Engineer: Which surface of the target does this nanobody cover?

Analyst: A patch of strands, flanking helices and loops on subunit F of an archaeal A-type ATP synthase. All structures and binding effects here are computed, not measured.

Engineer: The target sequence is: MAGMEIVAIGDRDTVIGFKLAGVSSAFEVDDPESAKRILKDVFQMQNVGVVIITEKLADQIRAFIERLTESADLPILIEVPDKTGPKGGPDPIQALIKKAVGIEIKI

The starting nanobody, numbered sequentially rather than by an antibody scheme, is: QVQLVEYGGGSVQAGGYLRLSCVASGSISSFDLMGWYRQAPGKERELVASILRGGGTNYADSVKGRFTISRDNAKNTVYLQMNSLKPEDTAVYYCAAAGPGSSEYDYWGQGTQVTVSS

Co-folded model of the target and the binder:
Amino acid sequence: MAGMEIVAIGDRDTVIGFKLAGVSSAFEVDDPESAKRILKDVFQMQNVGVVIITEKLADQIRAFIERLTESADLPILIEVPDKTGPKGGPDPIQALIKKAVGIEIKI
Amino acid sequence: QVQLVEYGGGSVQAGGYLRLSCVASGSISSFDLMGWYRQAPGKERELVASILRGGGTNYADSVKGRFTISRDNAKNTVYLQMNSLKPEDTAVYYCAAAGPGSSEYDYWGQGTQVTVSS
């Protein structure tokens, strides 16, 4: 739990926003097959505690996600809107991360 | 102008150990996802291990418990510690990295030979 990595998957703006908020690894993915591949790989990894994925992308692969998360306690998969607020920047993204992971992130 | 350079290959007897390193340099030298692949003569290239910037790791079943991947983000270097080497580990080992924000391995080193004799 403590010290485990957080991974973000989504569109370019979402990935940039999470990287600015302190997420260590993030992947820009624009199609369902690429999303399935990276999700499968990351769910097999040691030391990954949370995977954040955009709702738009998750909706395209709902059955795959249900299967993937059915058999595993970690990582926790969290779905977020695929765009930041109208102004963008660290504060809106920090709020989104806090809501998504259920923990407070200090920047 | 991205360059991945592997070091540490060589010959060793079965049961021995080697440590590979891969140094990234150029216009992009910091990657979220890096890994090691290997290719034996007449076989397809296969994943050996991968590592995320924050320390998430994955291993091929054939090397679990024997190989350890690690990275030093300040040096833009990824390592592969290979213990309890077997003749079937003989291959050319390639360092690979996914470009910024990419989930695909776009950059590859030239490879380093590892030979394990019985």

How do they meet?

Analyst: In CDR1, Asp32 forms a salt bridge with target Lys19. In CDR2, Leu52 rests against target Glu5, Ser25, Phe27 and Met45, while the backbones of binder Gly54, Gly55 and Gly56 hydrogen-bond to that glutamate. CDR3 reaches target Phe27, Glu28, Arg37 and Ile38. Each variant is compared with its parent, the best design so far.

Engineer: What happens with aspartate 32 to asparagine, glycine 56 to serine, asparagine 58 to serine and proline 100 to isoleucine?

Analyst: The variant ranks far lower. Ser56 adds hydrogen bonds to target Glu5 and Gln46, and Ser58 to target Asp41. However, Asn32 loses the salt bridge to target Lys19, which Ile100 only grazes, and Leu52 leaves target Ser25. No single substitution can be blamed.

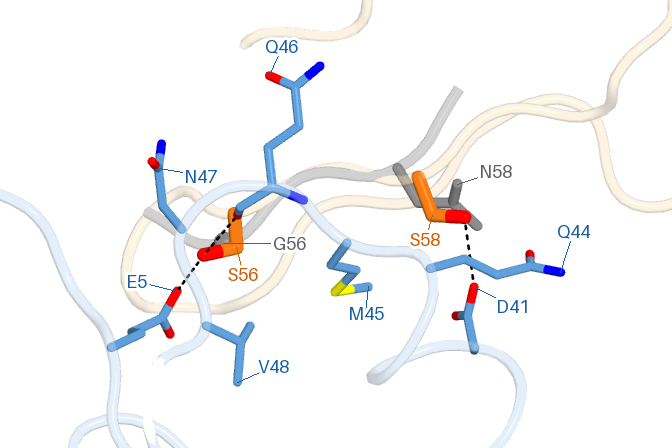
Glycine 56 and asparagine 58 to serine, old side chains gray and new orange, with target Glu5, Asp41 and Met45 in blue. Only one of the repeated predictions is pictured each time, with dashes for its possible hydrogen bonds; the text goes by what most predictions agree on, which may be fewer bonds.

Engineer: And leucine 33 to phenylalanine with glycine 54 to arginine?

Analyst: It underperforms badly in silico, with no reliable placement on the target. In the parent, Leu33 touches target Phe27 and Gly54 bonds to target Glu5. Larger side chains may not fit there.

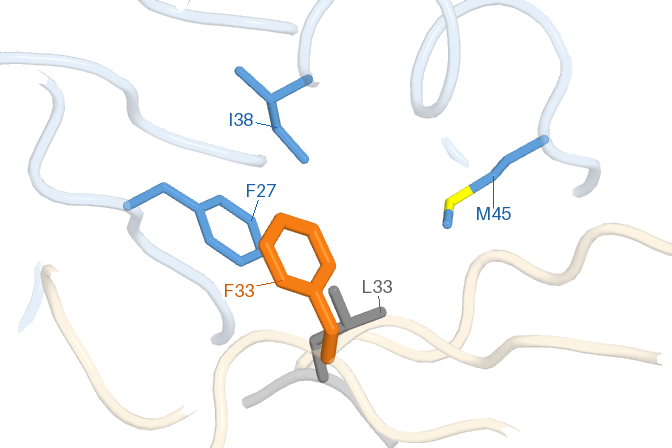
Leucine 33 to phenylalanine, overlaid on the parent's pose, near target Phe27 and Ile38.

Engineer: Leucine 52 to arginine and glycine 55 to glutamate?

Analyst: This comes out far behind in the prediction, and its binding mode is uncertain. Plausibly, arginine puts charge against the nonpolar target Phe27 and Met45, while the new glutamate repels target Glu5.

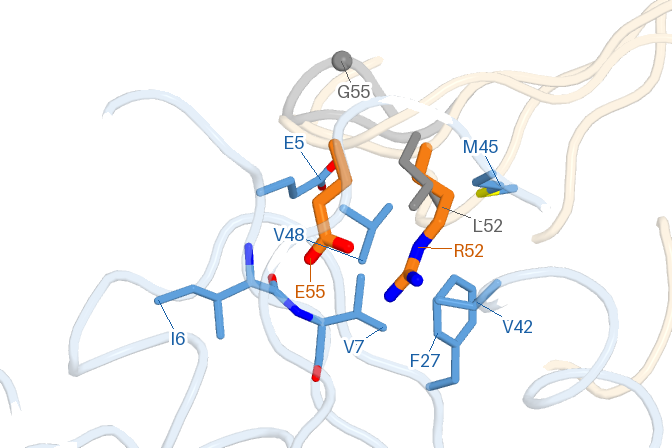
Leucine 52 to arginine and glycine 55 to glutamate, overlaid on the parent's pose, near target Glu5 and Phe27.

Engineer: What about leucine 52 to phenylalanine, threonine 57 to isoleucine, and serines 102 and 103 to asparagine?

Analyst: The modelled interface deteriorates sharply, leaving no trustworthy contacts. Phenylalanine keeps Leu52's hydrophobicity but may have an unsuitable shape. Replacing Ser103, which sits against target Phe27 and Ile38, could also matter.

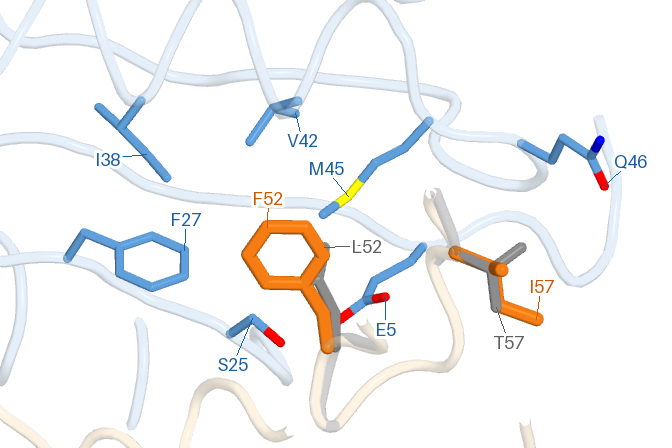
Leucine 52 to phenylalanine and threonine 57 to isoleucine, overlaid on the parent's pose, near target Phe27, Met45 and Gln46.

Engineer: Arginine 53 to aspartate with glycine 55 to valine?

Analyst: It ranks much lower and finds no convincing position. Arg53 lies near target Lys19, so reversing its charge looks attractive, but it also bonds to the backbone of target Ser24. Branched valine may meanwhile distort the glycine-rich turn.

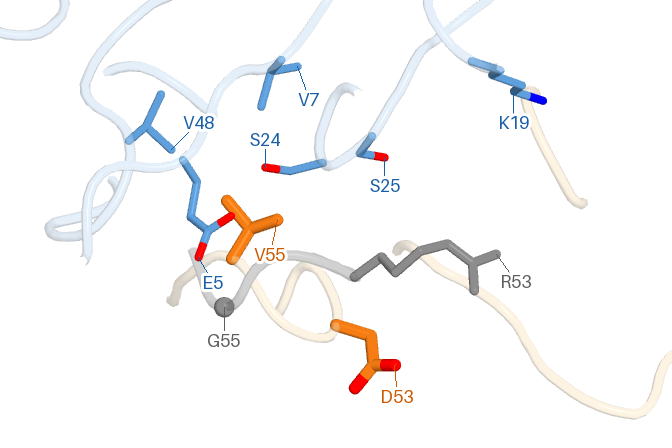
Arginine 53 to aspartate and glycine 55 to valine, near target Glu5, Lys19 and Ser24.

Engineer: Arginine 53 to tryptophan with glycine 56 to serine?

Analyst: That pair is expected to reduce affinity greatly. Trp53 loses the hydrogen bonds to target Ser24 and Ser25, although Ser56 adds others to target Glu5 and Asn47. Both Ser56 variants lose Leu52's contact with target Ser25, suggesting that serine shifts the loop.

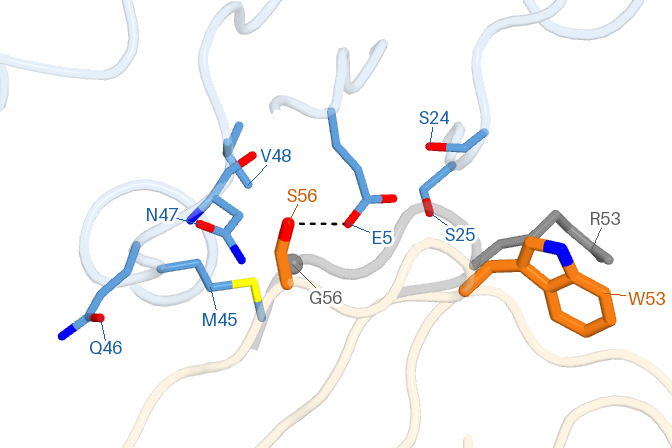
Arginine 53 to tryptophan and glycine 56 to serine, near target Glu5, Ser25 and Asn47.

Engineer: Threonine 57 to aspartate and glutamate 104 to histidine?

Analyst: This ranks higher and becomes the parent. Asp57 keeps the backbone hydrogen bond with target Gln46, while His104 gives up a salt bridge and only brushes target Arg37. The contacts don't explain the gain.

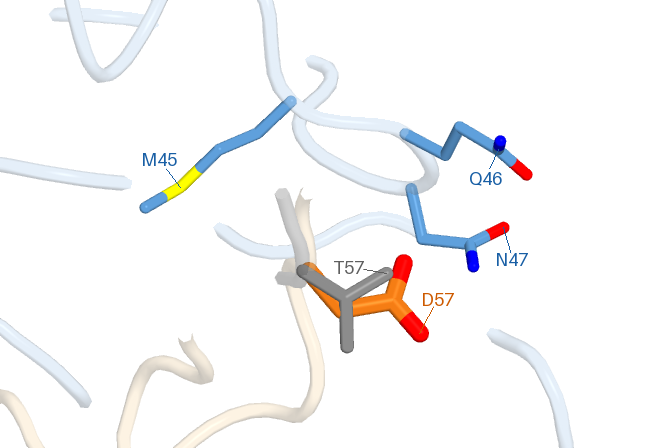
Threonine 57 to aspartate, near target Met45, Gln46 and Asn47.

Engineer: How about leucine 52 to methionine and serine 103 to arginine?

Analyst: The prediction puts it far behind, without a dependable pose. Flexible methionine may fill Leu52's site less snugly, or arginine may crowd target Ile38, where the small serine rests.

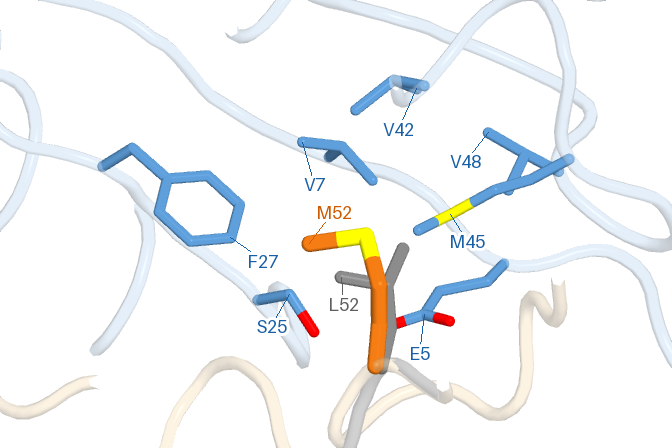
Leucine 52 to methionine, overlaid on the parent's pose, near target Ser25, Phe27 and Met45.

Engineer: Glycine 56 to isoleucine and asparagine 58 to leucine?

Analyst: In silico it underperforms heavily, and its placement is unresolved. The parent's Gly56 bonds to target Glu5, and its Asn58 lies against target Gln44 and Met45. Isoleucine may obstruct the backbone's close approach.

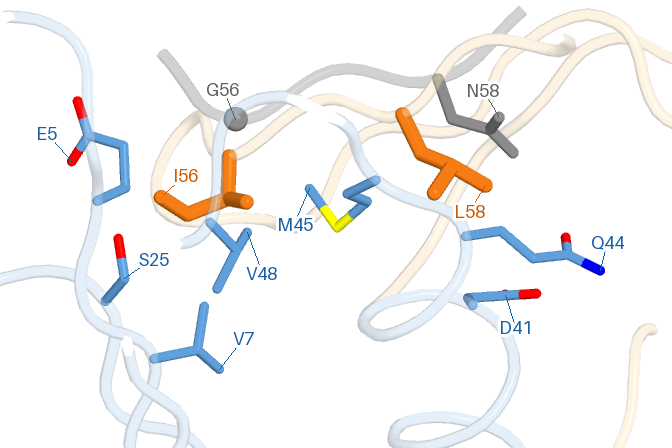
Glycine 56 to isoleucine and asparagine 58 to leucine, near target Glu5, Gln44 and Met45.

Engineer: Leucine 52 to asparagine, glycine 54 to glutamate, aspartate 57 to serine and serine 102 to valine?

Analyst: It ranks far lower, with no credible complex. Asparagine probably sacrifices Leu52's hydrophobic packing, and Glu54 would bring negative charge beside target Glu5.

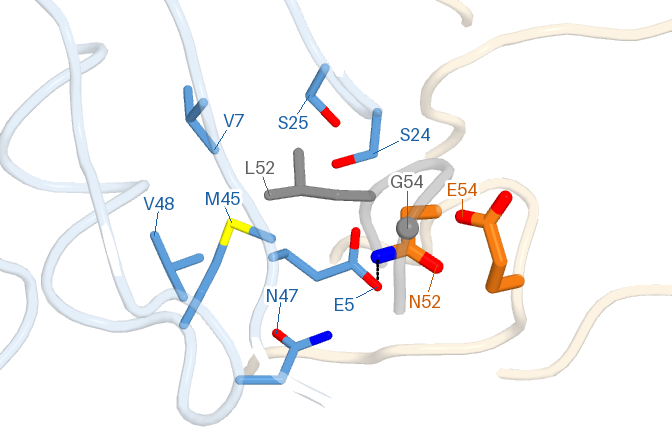
Leucine 52 to asparagine and glycine 54 to glutamate, near target Glu5, Ser25 and Met45.

Engineer: Leucine 33 to phenylalanine, arginine 53 to tryptophan, glycine 54 to lysine and glycine 55 to tyrosine?

Analyst: The modelled interface deteriorates severely, and no clear pose emerges. Lysine could in principle pair with target Glu5, but so much bulk likely disrupts the turn whose backbone already holds that residue.

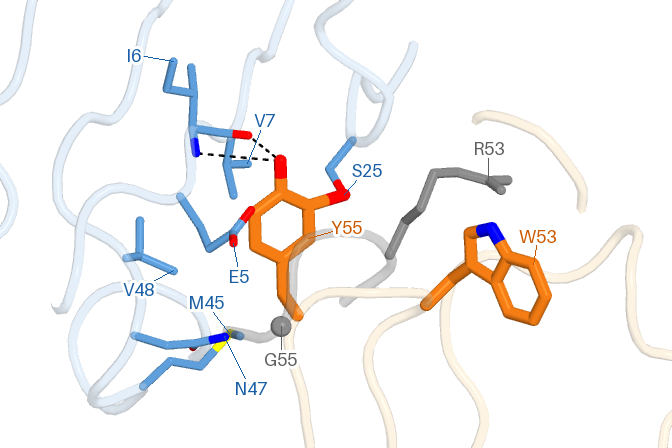
Arginine 53 to tryptophan and glycine 55 to tyrosine, near target Glu5, Ser25 and Asn47.

Engineer: What of aspartate 32 to serine, aspartate 57 to asparagine, glycine 101 to alanine and serine 102 to glutamate?

Analyst: That comes out behind in the prediction. Ser32 loses the salt bridge to target Lys19, and Ala101 the backbone bond with target Glu28. Asn57 keeps its backbone bond, while Glu102 only skims target Phe27 and Glu28. Either loss could contribute.

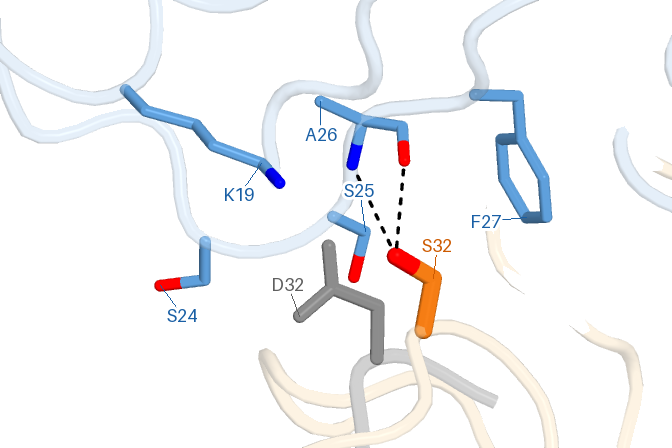
Aspartate 32 to serine, near target Lys19, Ser25 and Ala26.

Engineer: Aspartate 32 to tryptophan and aspartate 57 to threonine?

Analyst: It ranks much lower and cannot be placed reliably. Threonine merely restores the starting residue, so suspicion falls on tryptophan, probably too large for the site against target Ser25, Ala26 and Phe27.

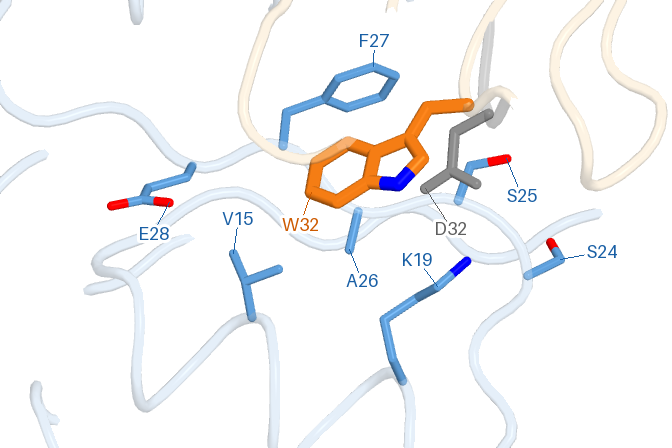
Aspartate 32 to tryptophan, overlaid on the parent's pose, near target Lys19, Ala26 and Phe27.

Engineer: Aspartate 57 to isoleucine and glycine 101 to leucine?

Analyst: Together they are expected to enhance affinity, and both carry forward. Leu101 keeps the backbone bond with target Glu28 and adds packing against target Arg12, Val15, Ile16 and Ala26. Ile57 retains the backbone bond with target Gln46, and Gly55 gains one to target Asn47. Leucine covering a largely nonpolar patch is the likeliest explanation, though neither substitution is isolated.

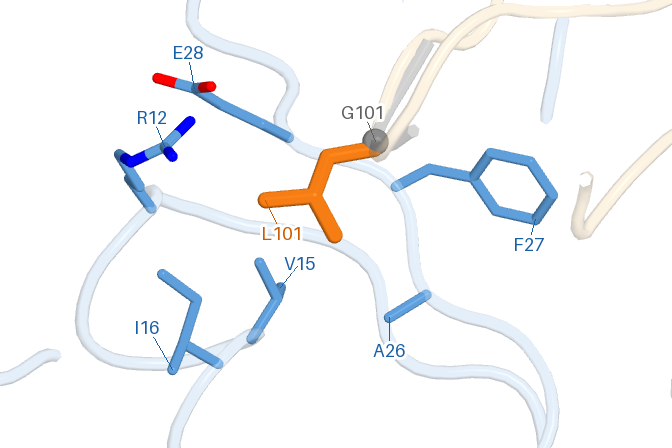
Glycine 101 to leucine, near target Arg12, Val15, Ile16 and Ala26.

Engineer: Aspartate 32 to asparagine, arginine 53 to proline, asparagine 58 to serine and tyrosine 59 to phenylalanine?

Analyst: This outperforms the parent in silico and replaces it. Asn32 loses the salt bridge but still bonds to the backbone of target Ala26. Pro53, Ser58 and Phe59 make only glancing contact, yet Gly54 gains a bond to target Ser25, and Ile57 and Leu101 settle against target Gln46 and Glu28, respectively. Proline removes a positive charge near target Lys19 and may stiffen the loop. Asn32 and Ser58 also appear in the poorly ranked first variant, so their company evidently matters.

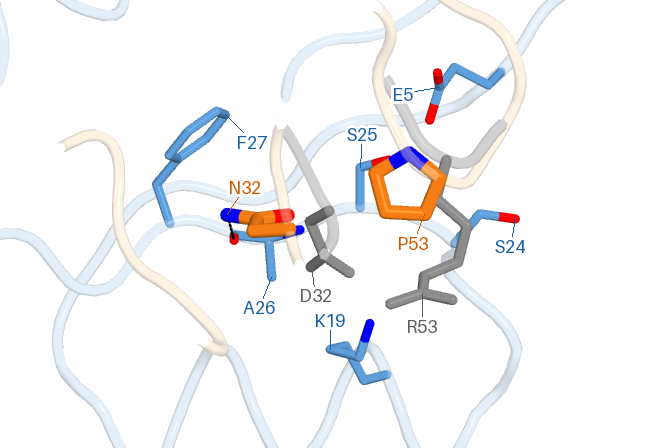
Aspartate 32 to asparagine and arginine 53 to proline, near target Lys19, Ser25 and Ala26.

Engineer: Proline 53 to asparagine and leucine 101 to isoleucine?

Analyst: The variant ranks lower. Asn53 adds hydrogen bonds to target Ser24 and Ser25, but Ile101 loses contact with target Ile16 and Ala26. Branching nearer the backbone may suit that patch less well, and losing proline's rigidity could also cost something.

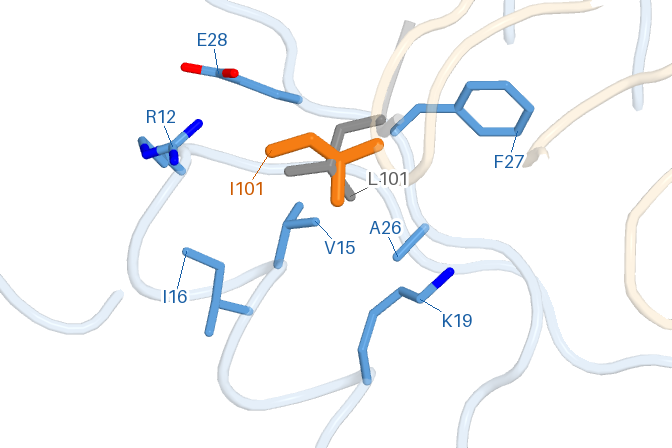
Leucine 101 to isoleucine, near target Val15, Ile16 and Ala26.

Engineer: Glycine 56 to tyrosine, isoleucine 57 to methionine, leucine 101 to glycine and serine 103 to proline?

Analyst: It falls far behind in the prediction, with no settled pose. Glycine removes the leucine side chain that covers target Val15 and Ile16, tyrosine may crowd target Glu5, and proline may bend CDR3.

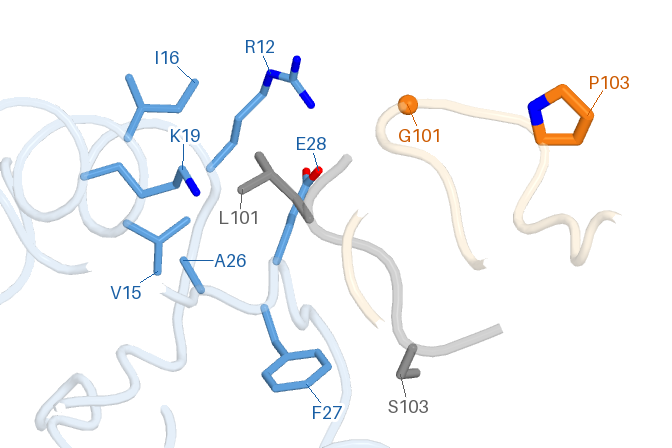
Leucine 101 to glycine and serine 103 to proline, overlaid on the parent's pose, near target Val15, Ile16 and Phe27.

Engineer: Which design is best overall?

Analyst: The one carrying Asn32, Pro53, Ile57, Ser58, Phe59, Leu101 and His104. It ranks far above the start, with a confidently predicted interface. Its sequence is: QVQLVEYGGGSVQAGGYLRLSCVASGSISSFNLMGWYRQAPGKERELVASILPGGGISFADSVKGRFTISRDNAKNTVYLQMNSLKPEDTAVYYCAAAGPLSSHYDYWGQGTQVTVSS

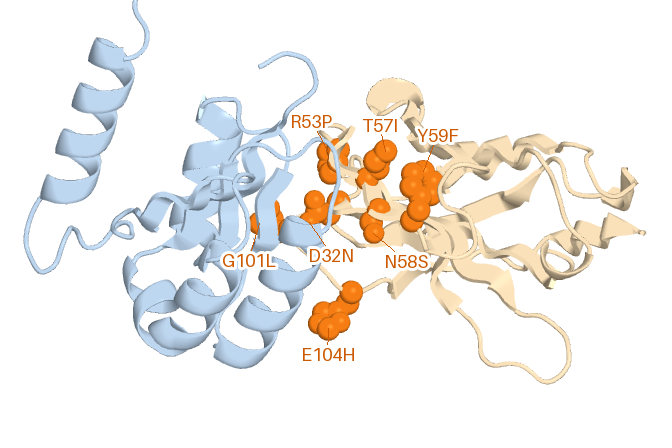
The final complex, target pale blue and binder pale orange, with side chains that differ from the start as orange spheres.

Engineer: So what does this target want from a binder?

Analyst: The predictions favor close backbone contact supported by medium-sized hydrophobic side chains. Binder Leu52 covers target Phe27 and Met45, and binder Leu101 covers target Val15, Ile16 and Ala26 while its backbone bonds to target Glu28. Binder Leu33 and the small Ser103 also meet target Phe27. Glycines at 54 to 56 present their backbone to target Glu5.

Position 57 bonds to target Gln46 through its backbone and accepts quite different side chains. Position 32 suits a small polar residue, and proline fits at 53. Neither starting salt bridge is needed in the best model.

The predictions disfavor replacing Leu52 or those glycines, adding bulk at 32, 33, 53 or 103, and counting on extra hydrogen bonds alone. Because every variant combines substitutions, these preferences remain inferences.